Target, small ribosomal subunit protein bS6 (Bacteroidota/Chlorobiota group): MIHTRIYESVIILNATLEDVQIDAEVEKIKDFLQKNGAEVRAVEKWGRRRLAYAIKKKNNGFYVLYEFKAPGDVIAKLERQYHLNENIIRFLTIELDKKALKAKEVGHKMPGSEPPQQPAAAPAADAKGGTK
Starting binder, an antibody Fv with H: for the heavy chain, L: for the light chain and residues counted straight along each: VH: QVQLQQSDAELVKPGASVKISCKASGYDLTLPRNHWVKQKPEQGLEWIGYINVRYMYTKYNEKFKGKATLTADKSSSTAYMQLNSLTSEDSAVYFCKMRRLHYWGQGTTLTVSS VL: DIVMTQSQKFMSTSLGNRVSVTCKASQNINNFLAWFQQKPGQSPKTLIYSASNRVSGVPDRFTGSGSGTDFTLTINNVQSEDLAEYFCQQDLNFRLTFGGGTKLEIK

The predicted pose of the binder on its target:
Amino acid sequence: MIHTRIYESVIILNATLEDVQIDAEVEKIKDFLQKNGAEVRAVEKWGRRRLAYAIKKKNNGFYVLYEFKAPGDVIAKLERQYHLNENIIRFLTIELDKKALKAKEVGHKMPGSEPPQQPAAAPAADAKGGTK
Amino acid sequence: QVQLQQSDAELVKPGASVKISCKASGYDLTLPRNHWVKQKPEQGLEWIGYINVRYMYTKYNEKFKGKATLTADKSSSTAYMQLNSLTSEDSAVYFCKMRRLHYWGQGTTLTVSS
Amino acid sequence: DIVMTQSQKFMSTSLGNRVSVTCKASQNINNFLAWFQQKPGQSPKTLIYSASNRVSGVPDRFTGSGSGTDFTLTINNVQSEDLAEYFCQQDLNFRLTFGGGTKLEIK
Repeated sequence: MIHTRIYESVIILNATLEDVQIDAEVEKIKDFLQKNGAEVRAVEKWGRRRLAYAIKKKNNGFYVLYEFKAPGDVIAKLERQYHLNENIIRFLTIELDKKALKAKEVGHKMPGSEPPQQPAAAPAADAKGGTK
Repeated sequence: QVQLQQSDAELVKPGASVKISCKASGYDLTLPRNHWVKQKPEQGLEWIGYINVRYMYTKYNEKFKGKATLTADKSSSTAYMQLNSLTSEDSAVYFCKMRRLHYWGQGTTLTVSS
Repeated sequence: DIVMTQSQKFMSTSLGNRVSVTCKASQNINNFLAWFQQKPGQSPKTLIYSASNRVSGVPDRFTGSGSGTDFTLTINNVQSEDLAEYFCQQDLNFRLTFGGGTKLEIK
């Protein structure tokens, strides 16, 4: 019996990619999910954020969130695609078990959960989350 | 059993600030999104924004940028919304809610009165 | 923003009747629609999620239907405790917008 579950998968892309390149990477993952039978419920670009510590000599990353419903075997395929992609520097996939009301981590740990940093410029902007 | 318990009603003067809390029990606050919603008496509902506590990412309705600030404390399983520079237009009932788990807090009534 | 329209602001019916509350989205939202009930002085209670899935504990006389842009909440065998306001809500891309509500009165 194939049992579908709801997943949240966050990736961190190399922040030095141009916006067009970022959009192409985002769409590539969405297409992969759809081609493998996932129902993609949301794709959310969170923007460039400072990492709590360097990953692969990078201090910034571009965060993208995917929420989708899929059979569990899709996760292994998805994370294999992540590992093979040089532009993805980190990822974390969690299973959202609505009956247990708990999240189950299914991938690599993410760097810190610190709030988004304000721009390095003067404090002209109010507290805007996800600006970068 | 999942429960979202909000802080008590507030009566405040114009220009003040207030911080409304939403304590989650029976539920992992780091599940994807904790939303905040405004309901004025005999009016519709307005989405204020959400916080993803796992990543400390916030998204706001443009109308509420500068008015509302969403935060959370993972250790106490509590989400917060601060409202600044209060006016009578901020008088409303404010709800926290869980999109995925279909739960609403009981609401917090804010009255801004001179 | 995705505008959610409930064209019927008030409905009046009798016990045991069947009523339908409609909701229209300004663009395709697939099945990312919820229905909730709010009784006077109370917090909202979600009835239906994903357009047609009943939340555990909600009576089976509440059914949701539709997809895309046109959605319906049907209440069969209306009971006195169904006196409430009913709202639709969409959550495509995690930005919530709400219908204006439909108040159901029971004669």

Everything below, structures and binding outcomes alike, comes from computational prediction, not from measurement.

The first round makes one swap, H:Y50N, in the second heavy-chain loop (CDR-H2). The variant shows much poorer predicted binding, so the starting design stays the parent. H:Tyr50 hydrogen-bonds to target Glu44, on a strand. With H:Asn50 the model no longer places the binder reliably, so there are no new contacts to read. My inference is that the smaller side chain, lacking an aromatic ring, can't fill tyrosine's role.

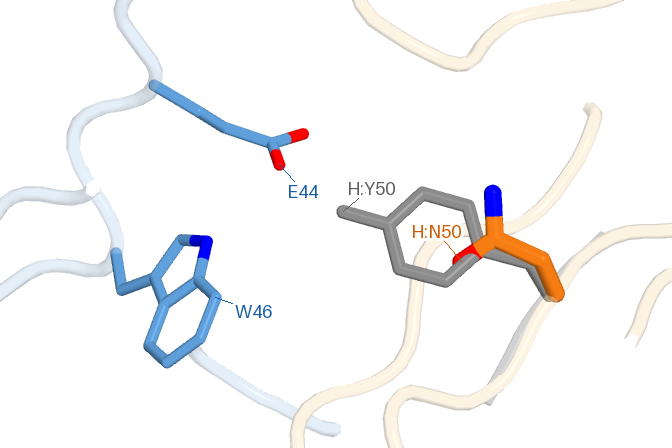
Close-up of H:Y50N laid onto the earlier design's pose, with the old side chain in gray, the new one in orange and target Glu44 and Trp46 in blue. Each close-up shows one of several predicted models, with close polar atoms joined by dashes; the text follows the consensus of the predictions, so the two can differ.

The next round combines H:Y57F (CDR-H2), H:R100H (CDR-H3) and L:L92V (CDR-L3). Swapped into the parent together, they are predicted to boost binding, and all three carry forward. H:Phe57 keeps tyrosine's packing against target Trp46. H:Arg100 packs on Ile6 and Leu96 and pairs with Glu67, but sits near the like-charged Arg41; H:His100 instead packs on Leu96 and Lys98. L:Leu92 only grazes Arg41, and L:Val92 has no lasting contact. Easing the repulsion at Arg41 may help, though the three swaps aren't separated.

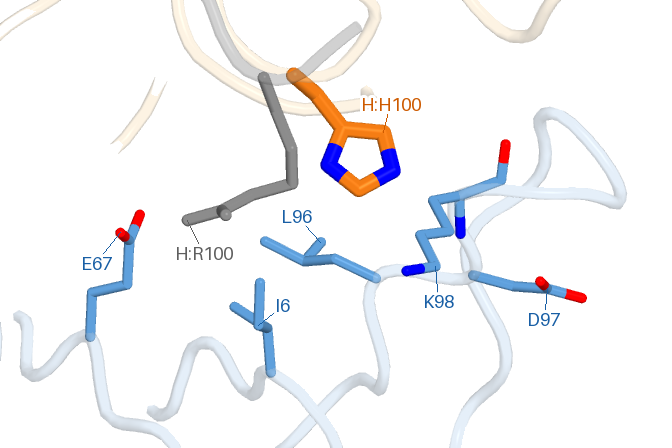
Close-up of H:R100H with target Ile6, Glu67, Leu96, Asp97 and Lys98.

Now H:Y50M and H:Y55H, both in CDR-H2, go in with L:N93I in CDR-L3. With these swaps, the overall complex is predicted to be far more loosely bound, and the parent stands. In it, H:Tyr50 hydrogen-bonds to target Glu44 and Trp46, H:Tyr55 packs on Val10 and Trp46, and L:Asn93 lightly touches the stretch from Arg41 to Glu44. The variant's placement is too uncertain to show what replaces them. Losing two tyrosines beside Trp46 is a plausible cause, but no single swap can be blamed.

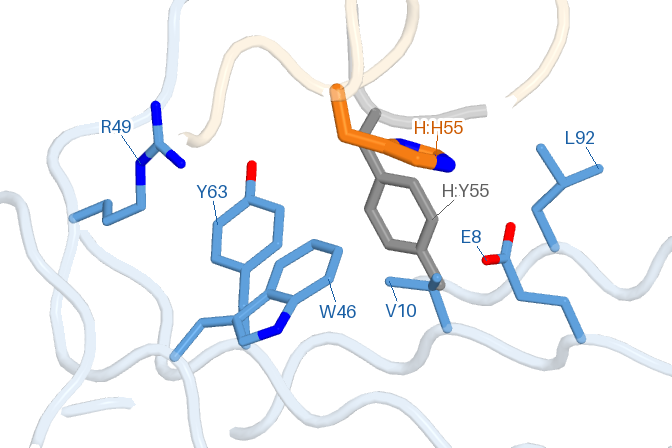
Close-up of H:Y55H with target Glu8, Val10, Trp46, Arg49, Tyr63 and Leu92.

This round pairs H:F57G in CDR-H2 with L:S50R in CDR-L2. Predicted affinity for the target after the two swaps: much reduced. The parent is kept. H:Phe57 packs on target Trp46, and glycine has no side chain to do that. L:Ser50 hydrogen-bonds to Arg41, where L:Arg50 would bring a second positive charge. Either change could hurt, and the model gives no dependable pose to choose between them.

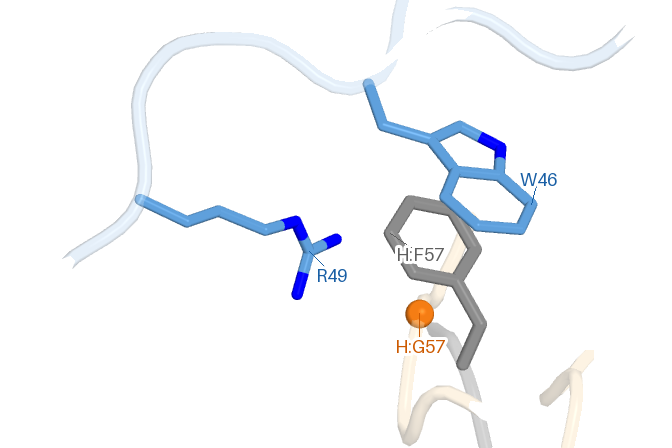
Close-up of H:F57G with target Trp46 and Arg49.

Consider H:R54M plus H:F57S, two CDR-H2 swaps, which together are predicted to worsen binding by a wide margin. Neither is kept. H:Arg54 has only light contact with target Leu92, Ile94 and Ala103, while H:Phe57 packs on Trp46. Serine is small and polar, a poor substitute for an aromatic ring against tryptophan, so I'd suspect position 57 first. That is still a guess: the swaps come as a pair, and the new interface can't be read with confidence.

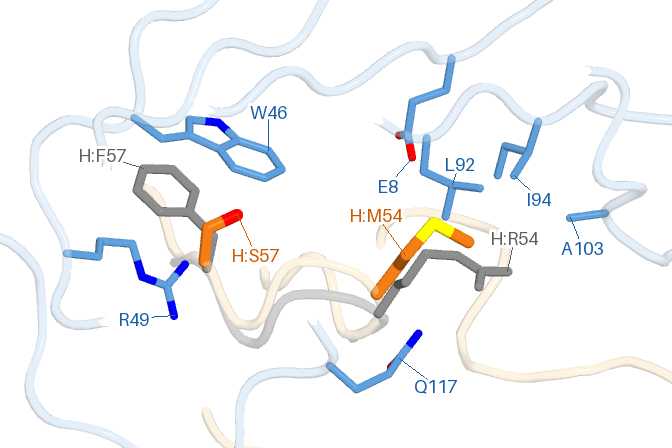
Close-up of H:R54M and H:F57S laid onto the earlier design's pose, with target Glu8, Trp46, Arg49, Leu92, Ile94, Ala103 and Gln117.

In the first heavy-chain loop (CDR-H1), H:L31K and H:R33N go in together. The variant shows better predicted binding and becomes the new parent. H:Leu31 packs on target Leu101, Lys102 and Ala103; H:Lys31 packs on Ile94 instead, and its side chain hydrogen-bonds to the backbone of Lys98. H:Arg33 gives up salt bridges with Glu8 and Glu67, leaving H:Asn33 with a faint touch on Glu8. The binder also shifts, and H:His100 gains packing and a hydrogen bond at Glu67. Those gains may outweigh the lost charge pairs, but the two swaps can't be credited separately.

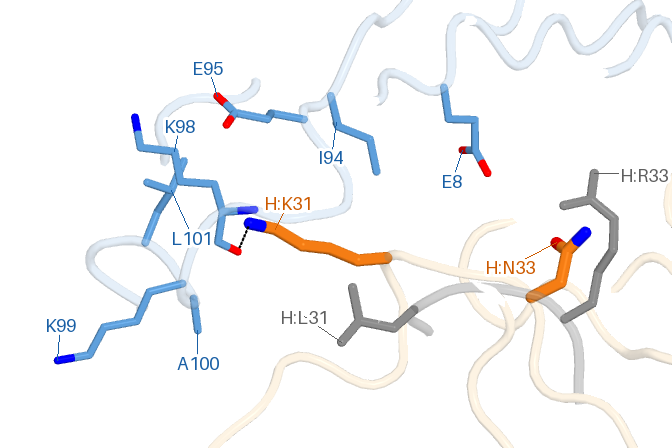
Close-up of H:L31K and H:R33N with target Glu8, Ile94, Glu95, Lys98, Lys99, Ala100 and Leu101.

H:M56G is a single swap in CDR-H2. Put into the parent, it is predicted to boost binding, so H:Gly56 carries forward. Oddly, neither methionine nor glycine has a lasting contact with the target here. The binder moves a little and nearby H:Lys59 gains packing on target Glu44, which may contribute. Beyond that, the contacts don't explain the gain.

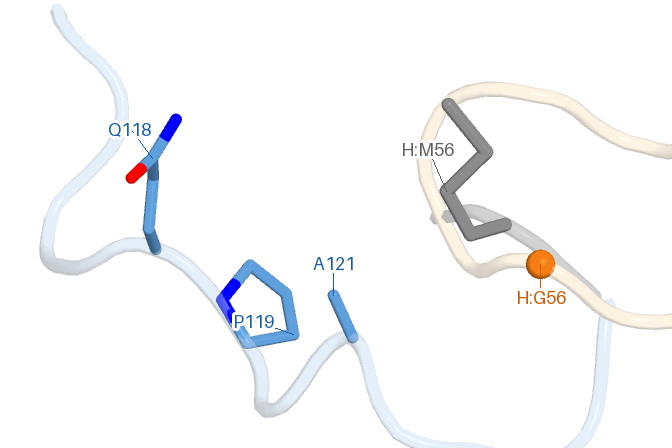
Close-up of H:M56G with target Gln118, Pro119 and Ala121.

The same position changes again in the next round, as H:G56N, alongside H:D28F in CDR-H1. With both in place, the overall complex is predicted to be more loosely bound, and the parent is unchanged. H:Asn56 finds only faint contact with target Arg49 and Ser113, and H:Phe28 loses the slight touch H:Asp28 had on Leu101. The bigger losses are elsewhere: as the pose shifts, H:Tyr50 drops its hydrogen bond to Glu44 and L:Arg95 its salt bridge with the same residue. That probably matters most, whichever swap causes it.

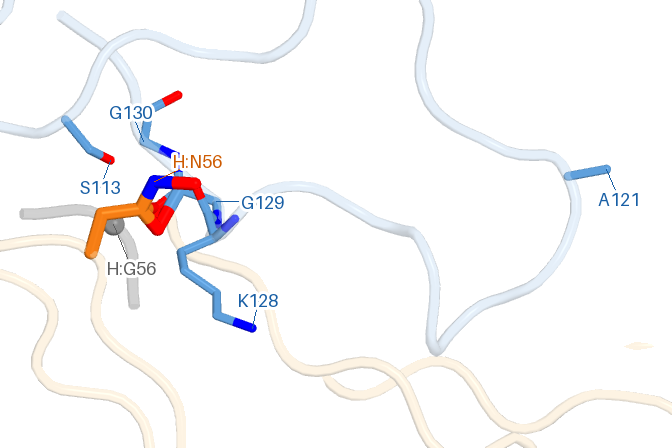
Close-up of H:G56N with target Ser113, Ala121, Lys128, Gly129 and Gly130.

Over on the light chain, this round tests L:N31K in CDR-L1. Predicted affinity for the target after the swap: about the same. The parent keeps L:Asn31. That asparagine just brushes target Glu39, and although lysine's charge is opposite to glutamate's, L:Lys31 forms no steady contact in the shifted pose. A position that contributes so little is likely to tolerate change.

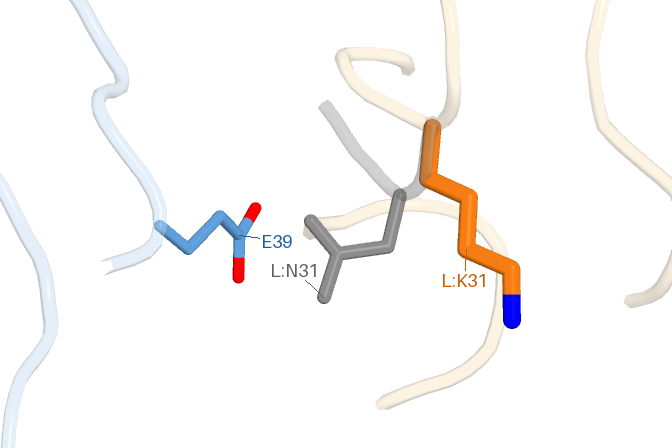
Close-up of L:N31K with target Glu39.

Consider H:H100K, a lone swap in CDR-H3, which is predicted to worsen binding severely; the parent is retained. H:His100 packs on target Ile6, Glu67 and Leu96 and hydrogen-bonds to Glu67. H:Lys100 instead forms a salt bridge with Glu18, in a different pose altogether. One likely reading is that a long, charged side chain suits this partly greasy spot less well than histidine and finds an acidic partner elsewhere.

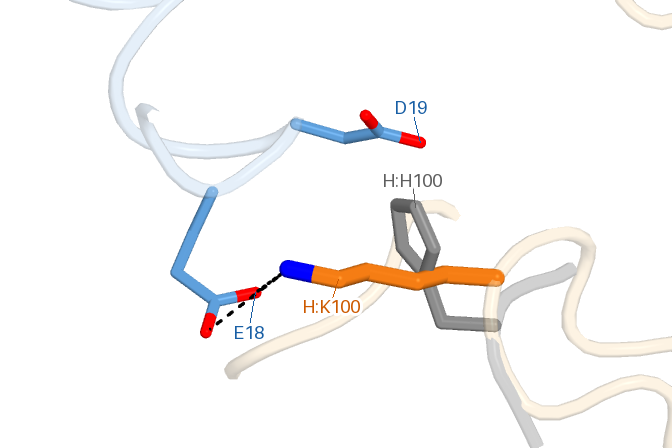
Close-up of H:H100K, the old binder laid onto the new pose, with target Glu18 and Asp19.

Three swaps go in at once here: H:P32I in CDR-H1, H:R54L in CDR-H2 and L:F32Y in CDR-L1. The combined variant shows far poorer predicted binding, and the parent remains. There are local gains: H:Ile32 and H:Lys31 pack on target Leu101, and L:Tyr32 adds a hydrogen bond to Glu39 while still packing on Arg41. H:Leu54 keeps only a light touch on Leu92. Meanwhile H:Tyr50 and L:Arg95 both let go of Glu44, and H:Asn52 loses its hydrogen bond to Glu8. The new contacts apparently don't repay those polar losses, and the responsible swap is unknown.

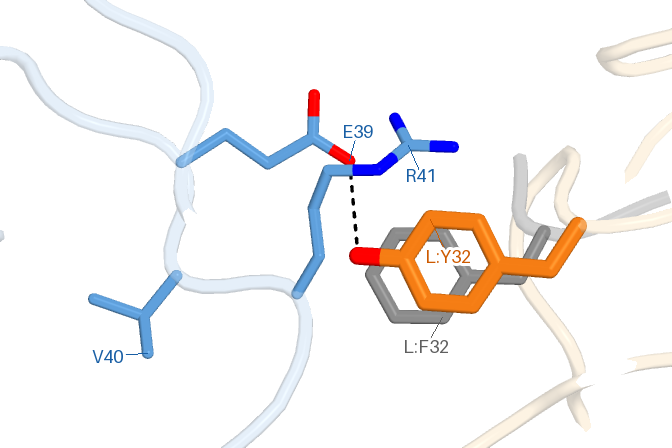
Close-up of L:F32Y with target Glu39, Val40 and Arg41.

L:F32E puts an acid at that same CDR-L1 position, this time alone. Swapped into the parent, it is predicted to impair binding badly, so L:Phe32 stays. L:Glu32 does form a salt bridge with target Arg41 and still packs on it. But it also sits close to Glu39, a like charge, and L:Arg95 loses its salt bridge with Glu44. Repulsion from Glu39 is the likeliest culprit.

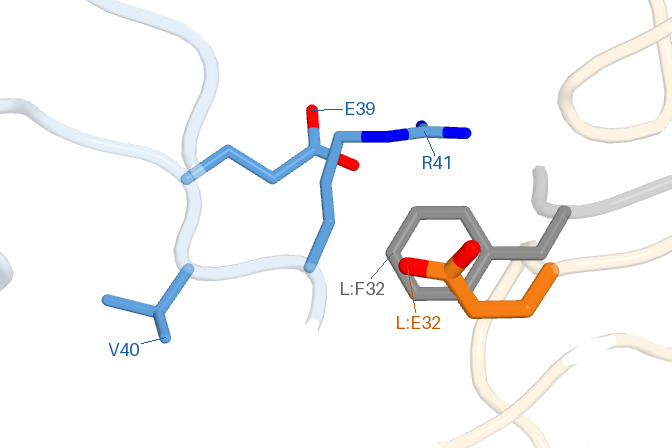
Close-up of L:F32E with target Glu39, Val40 and Arg41.

Back in CDR-H1, the swap is H:Y27R. With it, the overall complex is predicted to be much more loosely bound, and the parent holds. H:Tyr27 barely meets target Leu101, whereas H:Arg27 packs on Ala103, and H:Pro32 gains packing on Glu8 and Leu96. Against that, H:Lys59 loses packing on Glu44 and L:Arg95 its salt bridge there. The arginine's charge finds no acidic partner of its own, which may be part of the problem.

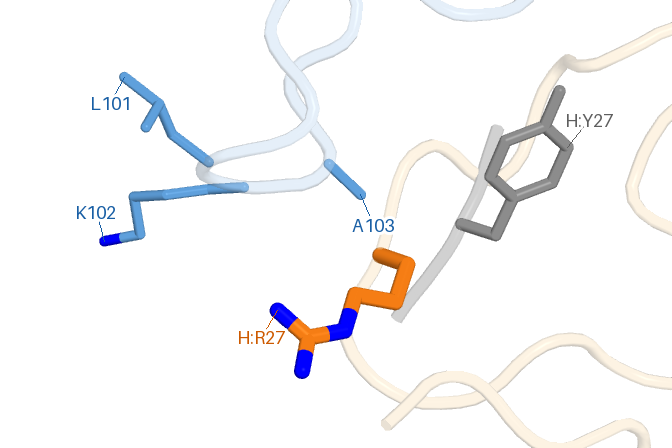
Close-up of H:Y27R with target Leu101, Lys102 and Ala103.

L:F32Y comes round again, now with L:V55H in CDR-L2. Predicted affinity for the target after this pair: reduced. The parent is not replaced. L:Tyr32 packs on target Glu39 and Arg41, and position 55 has no lasting contact before or after. The pose shifts, though, costing H:His100 its packing on Ile6 and L:Arg95 its salt bridge with Glu44. Those losses fit the weaker prediction, but don't show which swap is at fault.

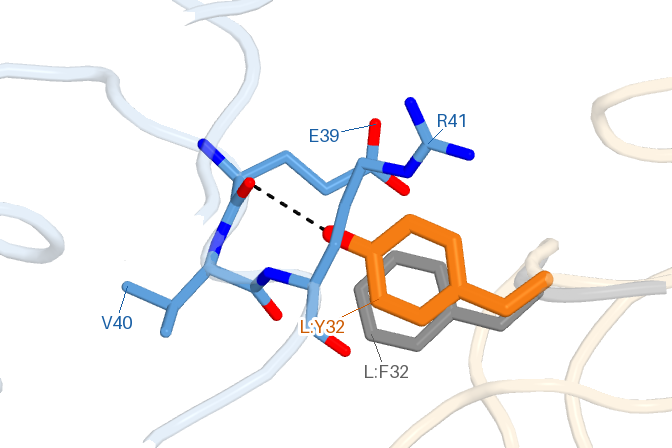
Close-up of L:F32Y, the old binder laid onto the new pose, with target Glu39, Val40 and Arg41.

The overall best is therefore the H:M56G design, which also carries H:Y57F, H:R100H, L:L92V, H:L31K and H:R33N. It is predicted to bind far better than the start, with moderate confidence in its interface: VH: QVQLQQSDAELVKPGASVKISCKASGYDLTKPNNHWVKQKPEQGLEWIGYINVRYGFTKYNEKFKGKATLTADKSSSTAYMQLNSLTSEDSAVYFCKMRHLHYWGQGTTLTVSS VL: DIVMTQSQKFMSTSLGNRVSVTCKASQNINNFLAWFQQKPGQSPKTLIYSASNRVSGVPDRFTGSGSGTDFTLTINNVQSEDLAEYFCQQDVNFRLTFGGGTKLEIK

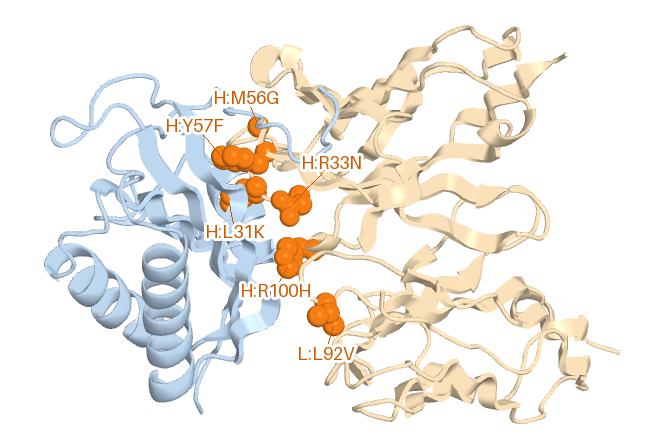
The whole final complex, target in pale blue and binder in pale orange, with side chains that differ from the start as orange spheres.

So what does this target want? The predictions favor aromatic side chains around target Trp46: tyrosine at H:50 and H:55, phenylalanine at H:57. Asparagine at H:50 fails on its own; the evidence against glycine or serine at H:57 comes from paired swaps. Glu44 wants hydrogen-bonding or positive partners, supplied by H:Tyr50, H:Lys59 and L:Arg95. Several weaker variants lose that L:Arg95 salt bridge, so it's worth checking in any new model. Glu67 is served by H:Arg99 and H:His100, and histidine is favored over lysine at H:100. H:Asn52 reaches Glu8, and H:Lys31 packs on Ile94.

On the light chain, keep L:Phe32 against Arg41 and avoid an acid there, near Glu39; tyrosine looks unhelpful, but was only tried alongside other swaps. L:Phe94 packs across Ala42, Glu44, Leu65 and Glu67, and L:Asn93 hydrogen-bonds to the backbone of Val43. Finally, don't dismiss residues that touch nothing: glycine is favored over methionine at H:56 even without direct contact, while L:31 looks tolerant.